# Side-chain edits to an antibody Fv against Staphylococcus ThiS

A strand-borne phenylalanine, the only aromatic residue in an otherwise largely aliphatic and acidic site, marks the surface addressed here. It belongs to Staphylococcus ThiS, a sulfur carrier protein of thiamine biosynthesis. All structures are computed, and each binding outcome is inferred from the modelled interface rather than measured.

Target sequence: MVNTKEVSLMNLNINGDAFEIDRLMTIAELIECLEIEGKRIAIELNGQVIKRSLWPTYTLSDNDQIEILEFVGGG

Starting Fv: VH: EVQLVESGGGVVQPGGSLRLSCVASGFSVSDATINWVRQAPGKGLEWVAFVKPPANIRYYAESVRGRFTISRDDSKNTVFLQMDSLRPEDTAIYYCAKKDRDADRRIYSRVLGHWGQGTLVTVSS VL: QSALTQPASVSGSPGQSITISCTGTTSEIGDSTGVSWYQQHPGKAPKAIIFDNSKRPSGISNRFSGSKFGNTASLTISGLQAEDEADYYCAAAVNLANLLFGGGTKVTVL

Co-folded model of the target and the binder:
């Protein structure tokens, strides 16, 4: 079966910085691409906290504003 | 042996365009984040852009955003930097560099462990 | 975006130890886990000599050591040799992905 998902330029603002990416992706896929899937993090998307259980199926949209908060233990 | 070889540098007039190539060997560009870093004559290092596979996440320094485009051709194991609307301040040696993978997967823990020899871009009239 | 602060030059005699400082903000260095250092000889590409504040890549002499205290990272070169004469740059990740380099330090071996 041929994957016909279109390659498109998508812009995301992640922690205040603009990133360009070539395909639609879920929050879970973004976390994997950023290589942070093993970290304790919270995701705020467009001002809304998104539960971890939704990350595998929540598809990002062009110009989404994403805040990734890393939980750091005491120093 | 990991190697990176840049090419495509030259002399162009302001407002001109140039396309740099970074040919990789010893690893696949489909598996690594490749960065461009430049160094103006007699100056320090300045990060320019990166591309991260497989989704081709790209990020640019503000000084080049909108003018430079980084891209990847996996069949040629090559990363490109398309430089448009060039300015005299873009004059520099341009290096491509491979980010070594960090086993703990930290976003902020990064090292550019392999560098090419650089290619010189001169923007002057 | 401003560069991390390094001294413009440091000098020492063969056999001595020298230290190069790299100062930034709390977000750049103080809370960072990933300061790296690069050596560049004239006409050559940079080479990573320290990563993750204090780790050495394979093939890098243990004469090079890195540390971090507060908002200052330090590179120490012990047993200074003529071949150590080069420019040295610190770098830190300042957000998800980009690197901020220091302005560079020229090391002169007297």
């Amino acid at each position: 079966m041929v994957n016909t998902k279109e390659v498109s330029l998508m812009n995301l603002n992640i922690n205040g910085d603009a990133f360009e990416i070539d395909r639609l992706m879920t929050i879970a896929e973004l976390i994997e691409c950023l290589e942070i899937e093993g970290k304790r993090i919270a995701i705020e998307l467009n001002g809304q906290v998104i539960k971890r259980s939704l990350w595998p199926t929540y598809t990002l949209s062009d110009n989404d504003q994403i805040e990734i908060l890393e939980f750091v233990g005491g120093g | 042996e990991v190697q990176l070889v840049e090419s495509g540098g030259g002399v162009v007039q302001p407002g001109g365009s140039l396309r740099l190539s970074c040919v990789a060997s010893g690893f696949s560009v489909s598996d690594a984040t490749i960065n461009w870093v430049r160094q103006a004559p007699g100056k320090g290092l300045e990060w320019v852009a990166f591309v991260k596979p497989p989704a081709n996440i790209r990020y640019y320094a503000e000084s080049v955003r909108g003018r430079f485009t980084i891209s990847r051709d996996d069949s040629k194991n090559t990363v490109f930097l398309q430089m448009d609307s060039l300015r005299p301040e873009d004059t520099a040696i341009y290096y491509c560099a491979k980010k070594d993978r960090d086993a703990d997967r930290r976003i902020y823990s990064r090292v550019l462990g392999h560098w090419g020899q650089g290619t010189l871009v001169t923007v002057s009239s | 975006q401003s560069a991390l602060t390094q001294p413009a030059s440091v000098s020492g005699s063969p056999g001595q130890s020298i230290t190069i400082s790299c100062t930034g903000t709390t977000s750049e260095i103080g809370d960072s886990t990933g300061v790296s250092w690069y050596q560049q000889h004239p006409g050559k590409a940079p080479k990573a000599i320290i990563f993750d504040n204090s780790k050495r890549p394979s093939g890098i002499s243990n004469r090079f050591s890195g540390s971090k205290f507060g908002n200052t990272a330090s590179l120490t070169i012990s047993g200074l040799q003529a071949e150590d004469e080069a420019d040295y740059y610190c770098a830190a990740a300042v957000n998800l992905a980009n690197l901020l380099f220091g302005g560079g330090t020229k090391v002169t071996v007297l």

Heavy- and light-chain residues carry the prefixes H: and L:, and unprefixed residues belong to the target. Numbering runs sequentially along each chain and follows no antibody scheme. Each step edits the reference, the best design so far, and is compared with it.

Initially, CDR-H2 lies along the strand running from D17 to I21 and reaches C33 in a helix. CDR-H3 meets the loop at I36 and E37, while CDR-L3 touches I14, N15, D17 and F19.

## Step 1. H:R105->P

The predicted outcome of H:R105->P is no real change in binding. In CDR-H3, the arginine forms a salt bridge with E37, whereas proline makes no lasting contact with the target. The ion pair appears to contribute little, perhaps because water competes well for charges on flexible loops. The starting design remains the reference.

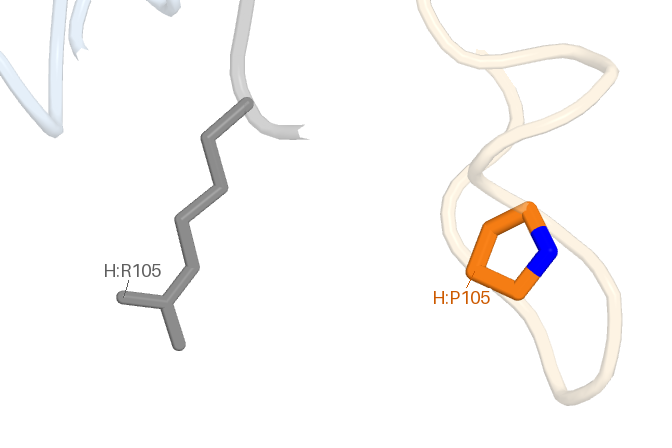
H:R105->P, with the old binder laid onto the new pose and no target residue near enough to draw; close-ups show old side chains in gray, new ones in orange and target residues in blue. Dashes in these pictures mark polar contacts in a single prediction; the text counts only contacts that most of the models share.

## Step 2. H:I57->L

Per the model, H:I57->L probably boosts affinity. This CDR-H2 isoleucine rests against F19, I21 and C33. Leucine keeps those partners and also reaches L34, although H:R58 stops packing against E20. The isomers are equally large, but leucine branches farther from the backbone, which plausibly fits the hydrophobic patch between strand and helix better. The edit is carried forward.

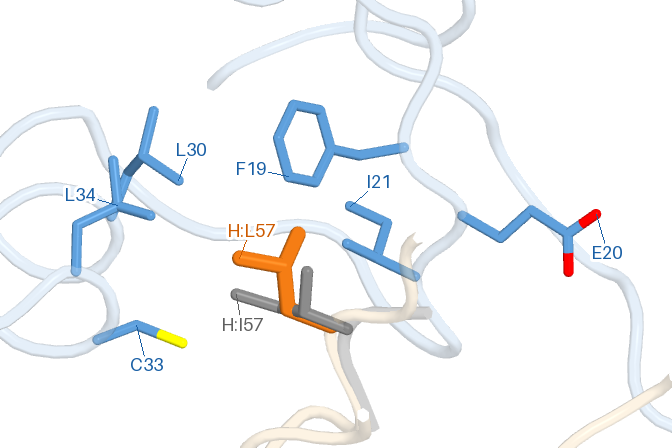
H:I57->L with target residues F19, E20, I21, L30, C33 and L34.

## Step 3. H:I107->F

Judged from the predictions, H:I107->F is neutral for binding. The CDR-H3 isoleucine touches I36 and E70. Phenylalanine retains I36 but exchanges E70 for K39, and H:K52 gains contact with E35. The larger ring seems to trade one surface for a comparable one, and it is not adopted.

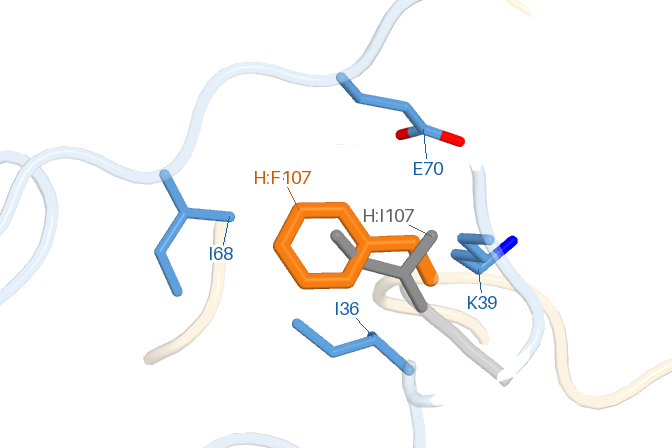
H:I107->F with target residues I36, K39, I68 and E70.

## Step 4. H:L57->Q

The computed result of H:L57->Q is a large loss of binding. Leucine sits among F19, I21, C33 and L34, while the glutamine variant cannot be placed reliably on the target, so its contacts are unknown. A likely explanation is that an amide would have to shed water here without finding good hydrogen-bond partners. Leucine stays.

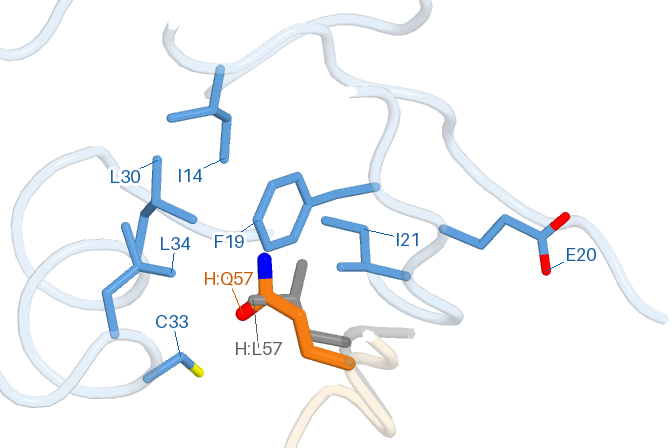
H:L57->Q with target residues including F19, I21, C33 and L34.

## Step 5. H:R58->G and H:D104->N

In the model, H:R58->G with H:D104->N probably lowers affinity sharply. H:R58, in CDR-H2, pairs its backbone with that of E20 and forms salt bridges with E20 and D22. H:D104, in CDR-H3, has no persistent target partner. The variant yields no trustworthy binding geometry. Glycine removes the bridging side chain and may loosen the backbone, but this step cannot separate the two edits. Neither is kept.

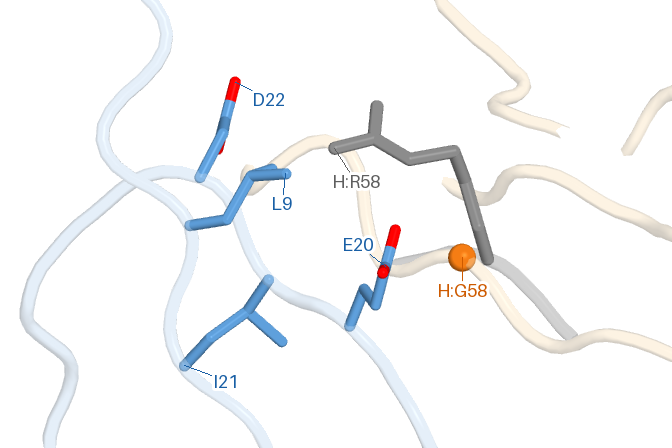
H:R58->G with target residues L9, E20, I21 and D22.

## Step 6. H:R58->Q

On the modelled evidence, H:R58->Q is a major loss for binding. The arginine's backbone hydrogen bond to E20 and its salt bridges with E20 and D22 give way to an uncertain pose. Glutamine is long and polar but uncharged, so weaker attraction to this acidic pair may contribute, at least with the surrounding residues unchanged. The reference keeps arginine.

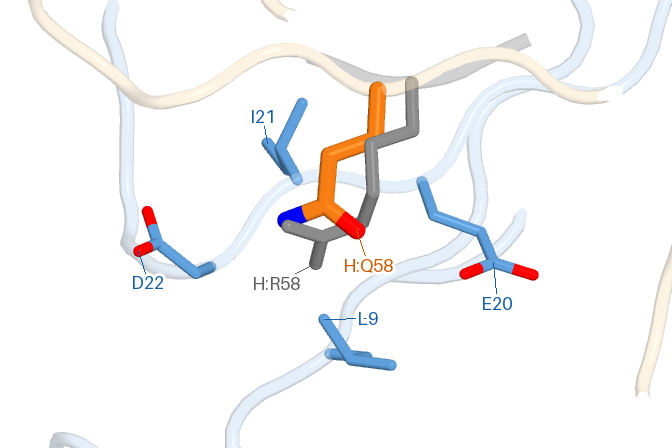
H:R58->Q with target residues L9, E20, I21 and D22.

## Step 7. H:A55->V and H:L57->F

The expected outcome of H:A55->V with H:L57->F is a loss of binding. In CDR-H2, valine preserves the alanine's backbone hydrogen bond to D22 and its contact with R23, and adds M25. Phenylalanine keeps F19, I21, C33 and L34 and adds L30. The wider contact does not explain the decline. Crowding from the extra bulk is possible, though neither edit can be blamed alone. Both are dropped.

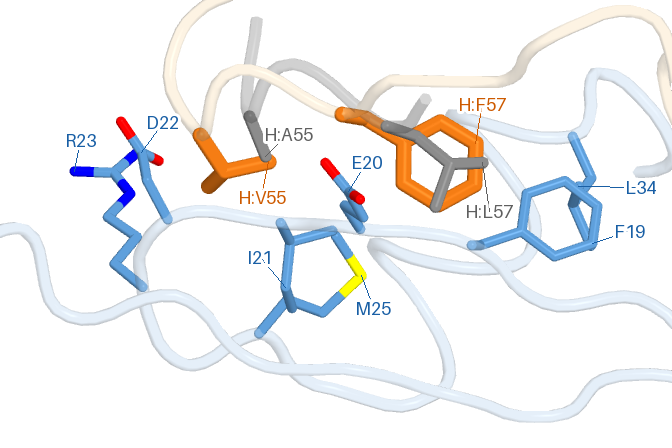
H:A55->V and H:L57->F with target residues including F19, I21, D22, R23, M25 and L34.

## Step 8. H:F50->E and H:R58->L

According to the model, H:F50->E with H:R58->L probably leaves affinity unaltered. H:F50, in CDR-H2, only grazes F19, and glutamate there makes no stable contact. H:L58 gives up the salt bridges but keeps the backbone bond to E20 and lies against that residue. Also lost are the H:K52 salt bridge with E35, the H:A55 backbone bond to D22 and the L:L96 contact with N15.

Positive charge at heavy position 58 is therefore not indispensable. Leucine may compensate through nonpolar contact that glycine and glutamine supply less well, although the second edit clouds this comparison. The reference is unchanged.

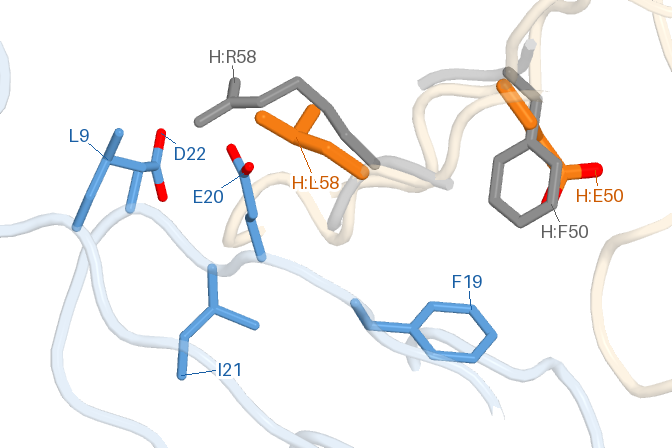
H:F50->E and H:R58->L with target residues L9, F19, E20, I21 and D22.

## Step 9. H:R106->N

As modelled, H:R106->N is a non-event for binding. This CDR-H3 arginine just brushes E35, and asparagine engages no target residue consistently. The H:K52 salt bridge with E35 again disappears without evident cost, suggesting that neither interaction carries much weight. The edit is set aside.

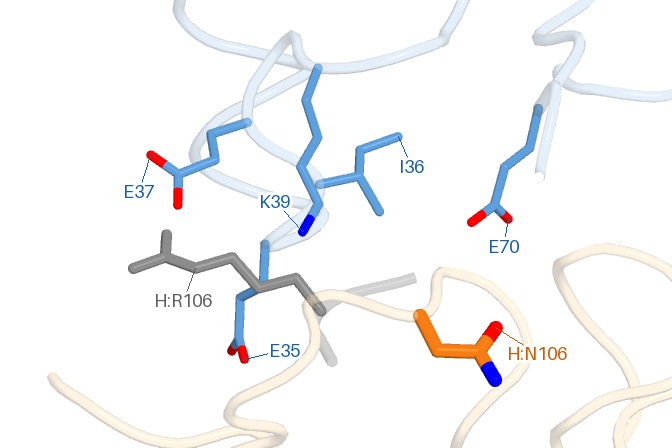
H:R106->N with target residues E35, I36, E37, K39 and E70.

## Step 10. H:R101->T and H:R106->T

The predicted effect of H:R101->T with H:R106->T is no appreciable change in binding. In CDR-H3, the first edit removes a salt bridge with E35, and the second replaces a marginal contact with E35 by one with K39. H:K52 now leans on E35 and H:R58 on E20, while L:L96 leaves N15. These shifts may offset one another, or the arginines may simply add little. Neither threonine is retained.

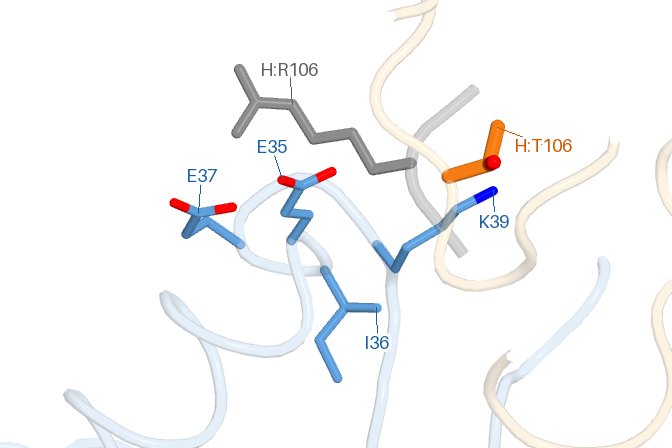
H:R106->T with target residues E35, I36, E37 and K39.

## Step 11. H:L57->S

Per the model, H:L57->S probably reduces affinity greatly. Leucine's contacts with F19, I21, C33 and L34 have no dependable counterpart, because the variant's placement is unresolved. Serine is both short and polar and would leave the patch poorly covered. Together with the glutamine result, this points to a need for hydrophobic bulk at this position. Leucine is retained.

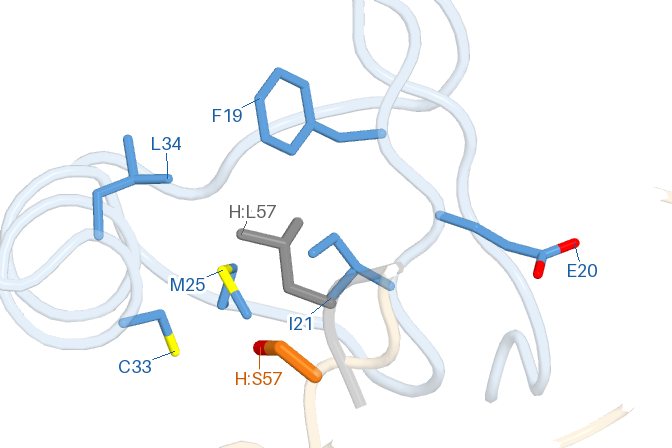
H:L57->S with target residues including F19, I21, C33 and L34.

## Step 12. H:D104->S and H:R106->H

By the predictions, H:D104->S with H:R106->H is a gain for binding. Where aspartate has no steady partner, H:S104 hydrogen-bonds to R40 through its backbone. H:H106 replaces a glancing contact with E35 by a hydrogen bond to E70. In addition, H:R105 bonds to the I36 backbone, H:F50 settles against F19 and H:R58 against E20. The H:K52 salt bridge with E35 and the bond from framework residue H:R65 to the A18 backbone are lost.

CDR-H3 appears to seat better. Histidine offers a hydrogen-bond donor on a compact ring, and serine removes a negative charge near an acidic surface, but the credit cannot be divided between them. Both edits enter the reference.

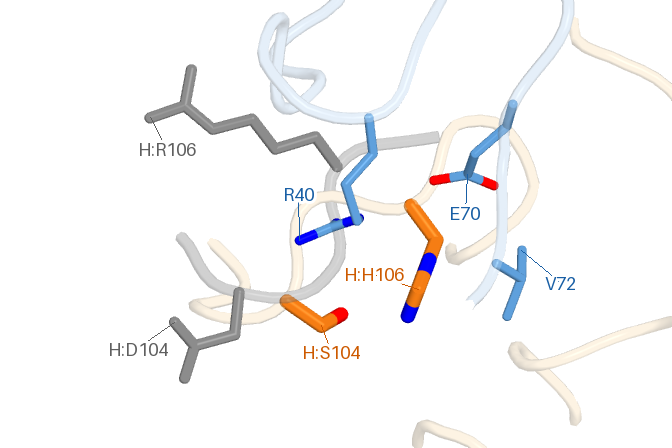
H:D104->S and H:R106->H with target residues R40, E70 and V72, the old binder laid onto the new pose.

## Step 13. H:P54->T

The computed outcome of H:P54->T is a large gain in binding. The CDR-H2 proline makes no sustained target contact, whereas threonine nestles against M25 and C33. The H:K52 hydrogen bond to the C33 backbone returns and L:L96 reaches F19, while H:N56 stops packing against D22. Threonine's methyl group suits these sulfur-containing side chains, and removing the proline ring may let the loop settle closer to the helix. The edit is carried forward.

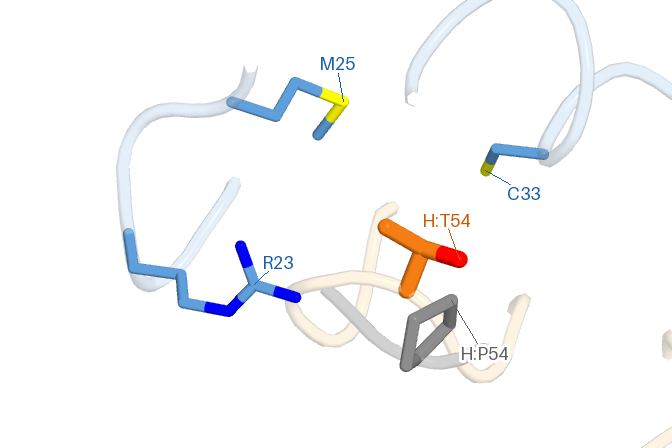
H:P54->T with target residues R23, M25 and C33.

## Step 14. H:K52->F

In the model, H:K52->F probably lowers affinity substantially. Both side chains lie against C33 and L34 from CDR-H2, but only lysine hydrogen-bonds to the C33 backbone. H:L57 gains contact with I14 and L:A97 with D17, while H:S104 loses R40, H:R105 loses E35 and L:L96 loses F19. The rigid ring cannot donate a hydrogen bond and may also displace neighbouring loops, which would account for the wider rearrangement. Lysine stays.

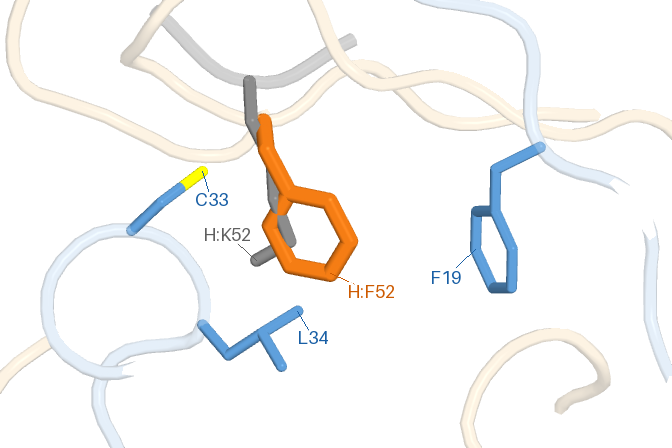
H:K52->F with target residues F19, C33 and L34.

## Step 15. L:S32->D

On the computed evidence, L:S32->D makes little difference to binding. Neither residue at this CDR-L1 position holds a contact with the target. CDR-H3 nevertheless changes partners: H:R101 packs against E35 and forms a salt bridge with E37, H:S104 moves its backbone bond from R40 to K39, and H:R105 loses its E35 contact and I36 hydrogen bond. These arrangements seem roughly equivalent, and the edit is not kept.

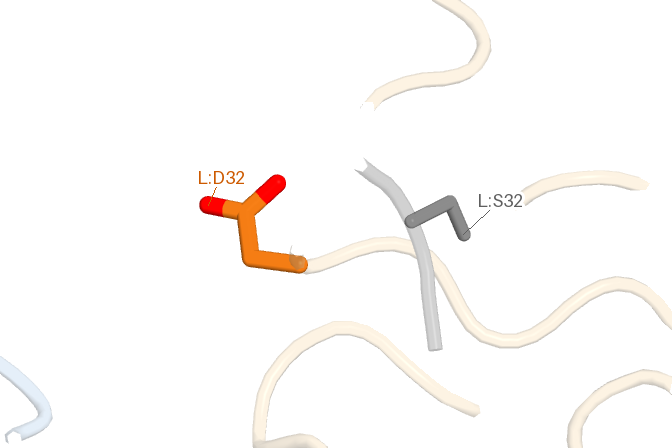
L:S32->D, with no target residue near enough to draw.

## Resulting design

The best design overall is that of step 13, which carries H:P54->T, H:I57->L, H:D104->S and H:R106->H. Its interface is modelled with confidence, and it is predicted to bind far better than the starting Fv.

Final Fv: VH: EVQLVESGGGVVQPGGSLRLSCVASGFSVSDATINWVRQAPGKGLEWVAFVKPTANLRYYAESVRGRFTISRDDSKNTVFLQMDSLRPEDTAIYYCAKKDRDASRHIYSRVLGHWGQGTLVTVSS VL: QSALTQPASVSGSPGQSITISCTGTTSEIGDSTGVSWYQQHPGKAPKAIIFDNSKRPSGISNRFSGSKFGNTASLTISGLQAEDEADYYCAAAVNLANLLFGGGTKVTVL

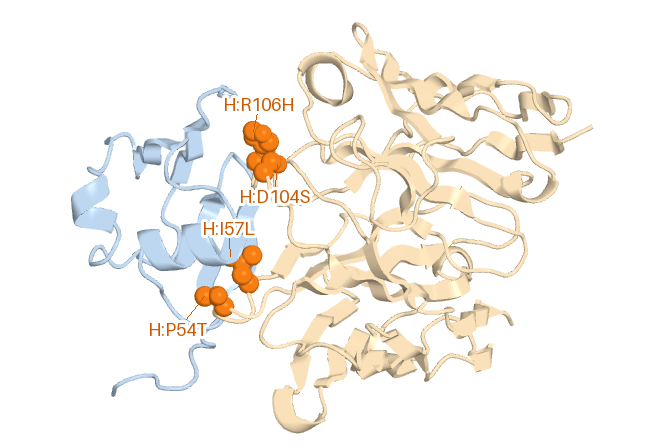
The whole final complex, with the target in pale blue, the binder in pale orange and side chains that differ from the start as orange spheres.

## What the predictions favor against ThiS

The predictions favor an interface anchored by CDR-H2 on the hydrophobic patch of F19, I21, C33 and L34, with CDR-L3 also covering F19. Heavy position 57 prefers a medium aliphatic side chain, leucine over isoleucine. Threonine at heavy position 54 extends the contact to M25, and lysine at 52 combines nonpolar contact with a hydrogen bond to the C33 backbone.

Along the strand, heavy position 58 pairs with the E20 backbone and is well served by arginine facing E20 and D22. Leucine is tolerated there in the one combination tried. In CDR-H3, serine at 104 and histidine at 106 are favored as a pair, reaching R40 and E70, whereas individual salt bridges to E35 and E37 appear dispensable.

The predictions disfavor polar residues at heavy position 57, phenylalanine at 52, and glutamine or probably glycine at 58. They also argue against enlarging heavy positions 55 and 57 together, even though doing so touches more of the target.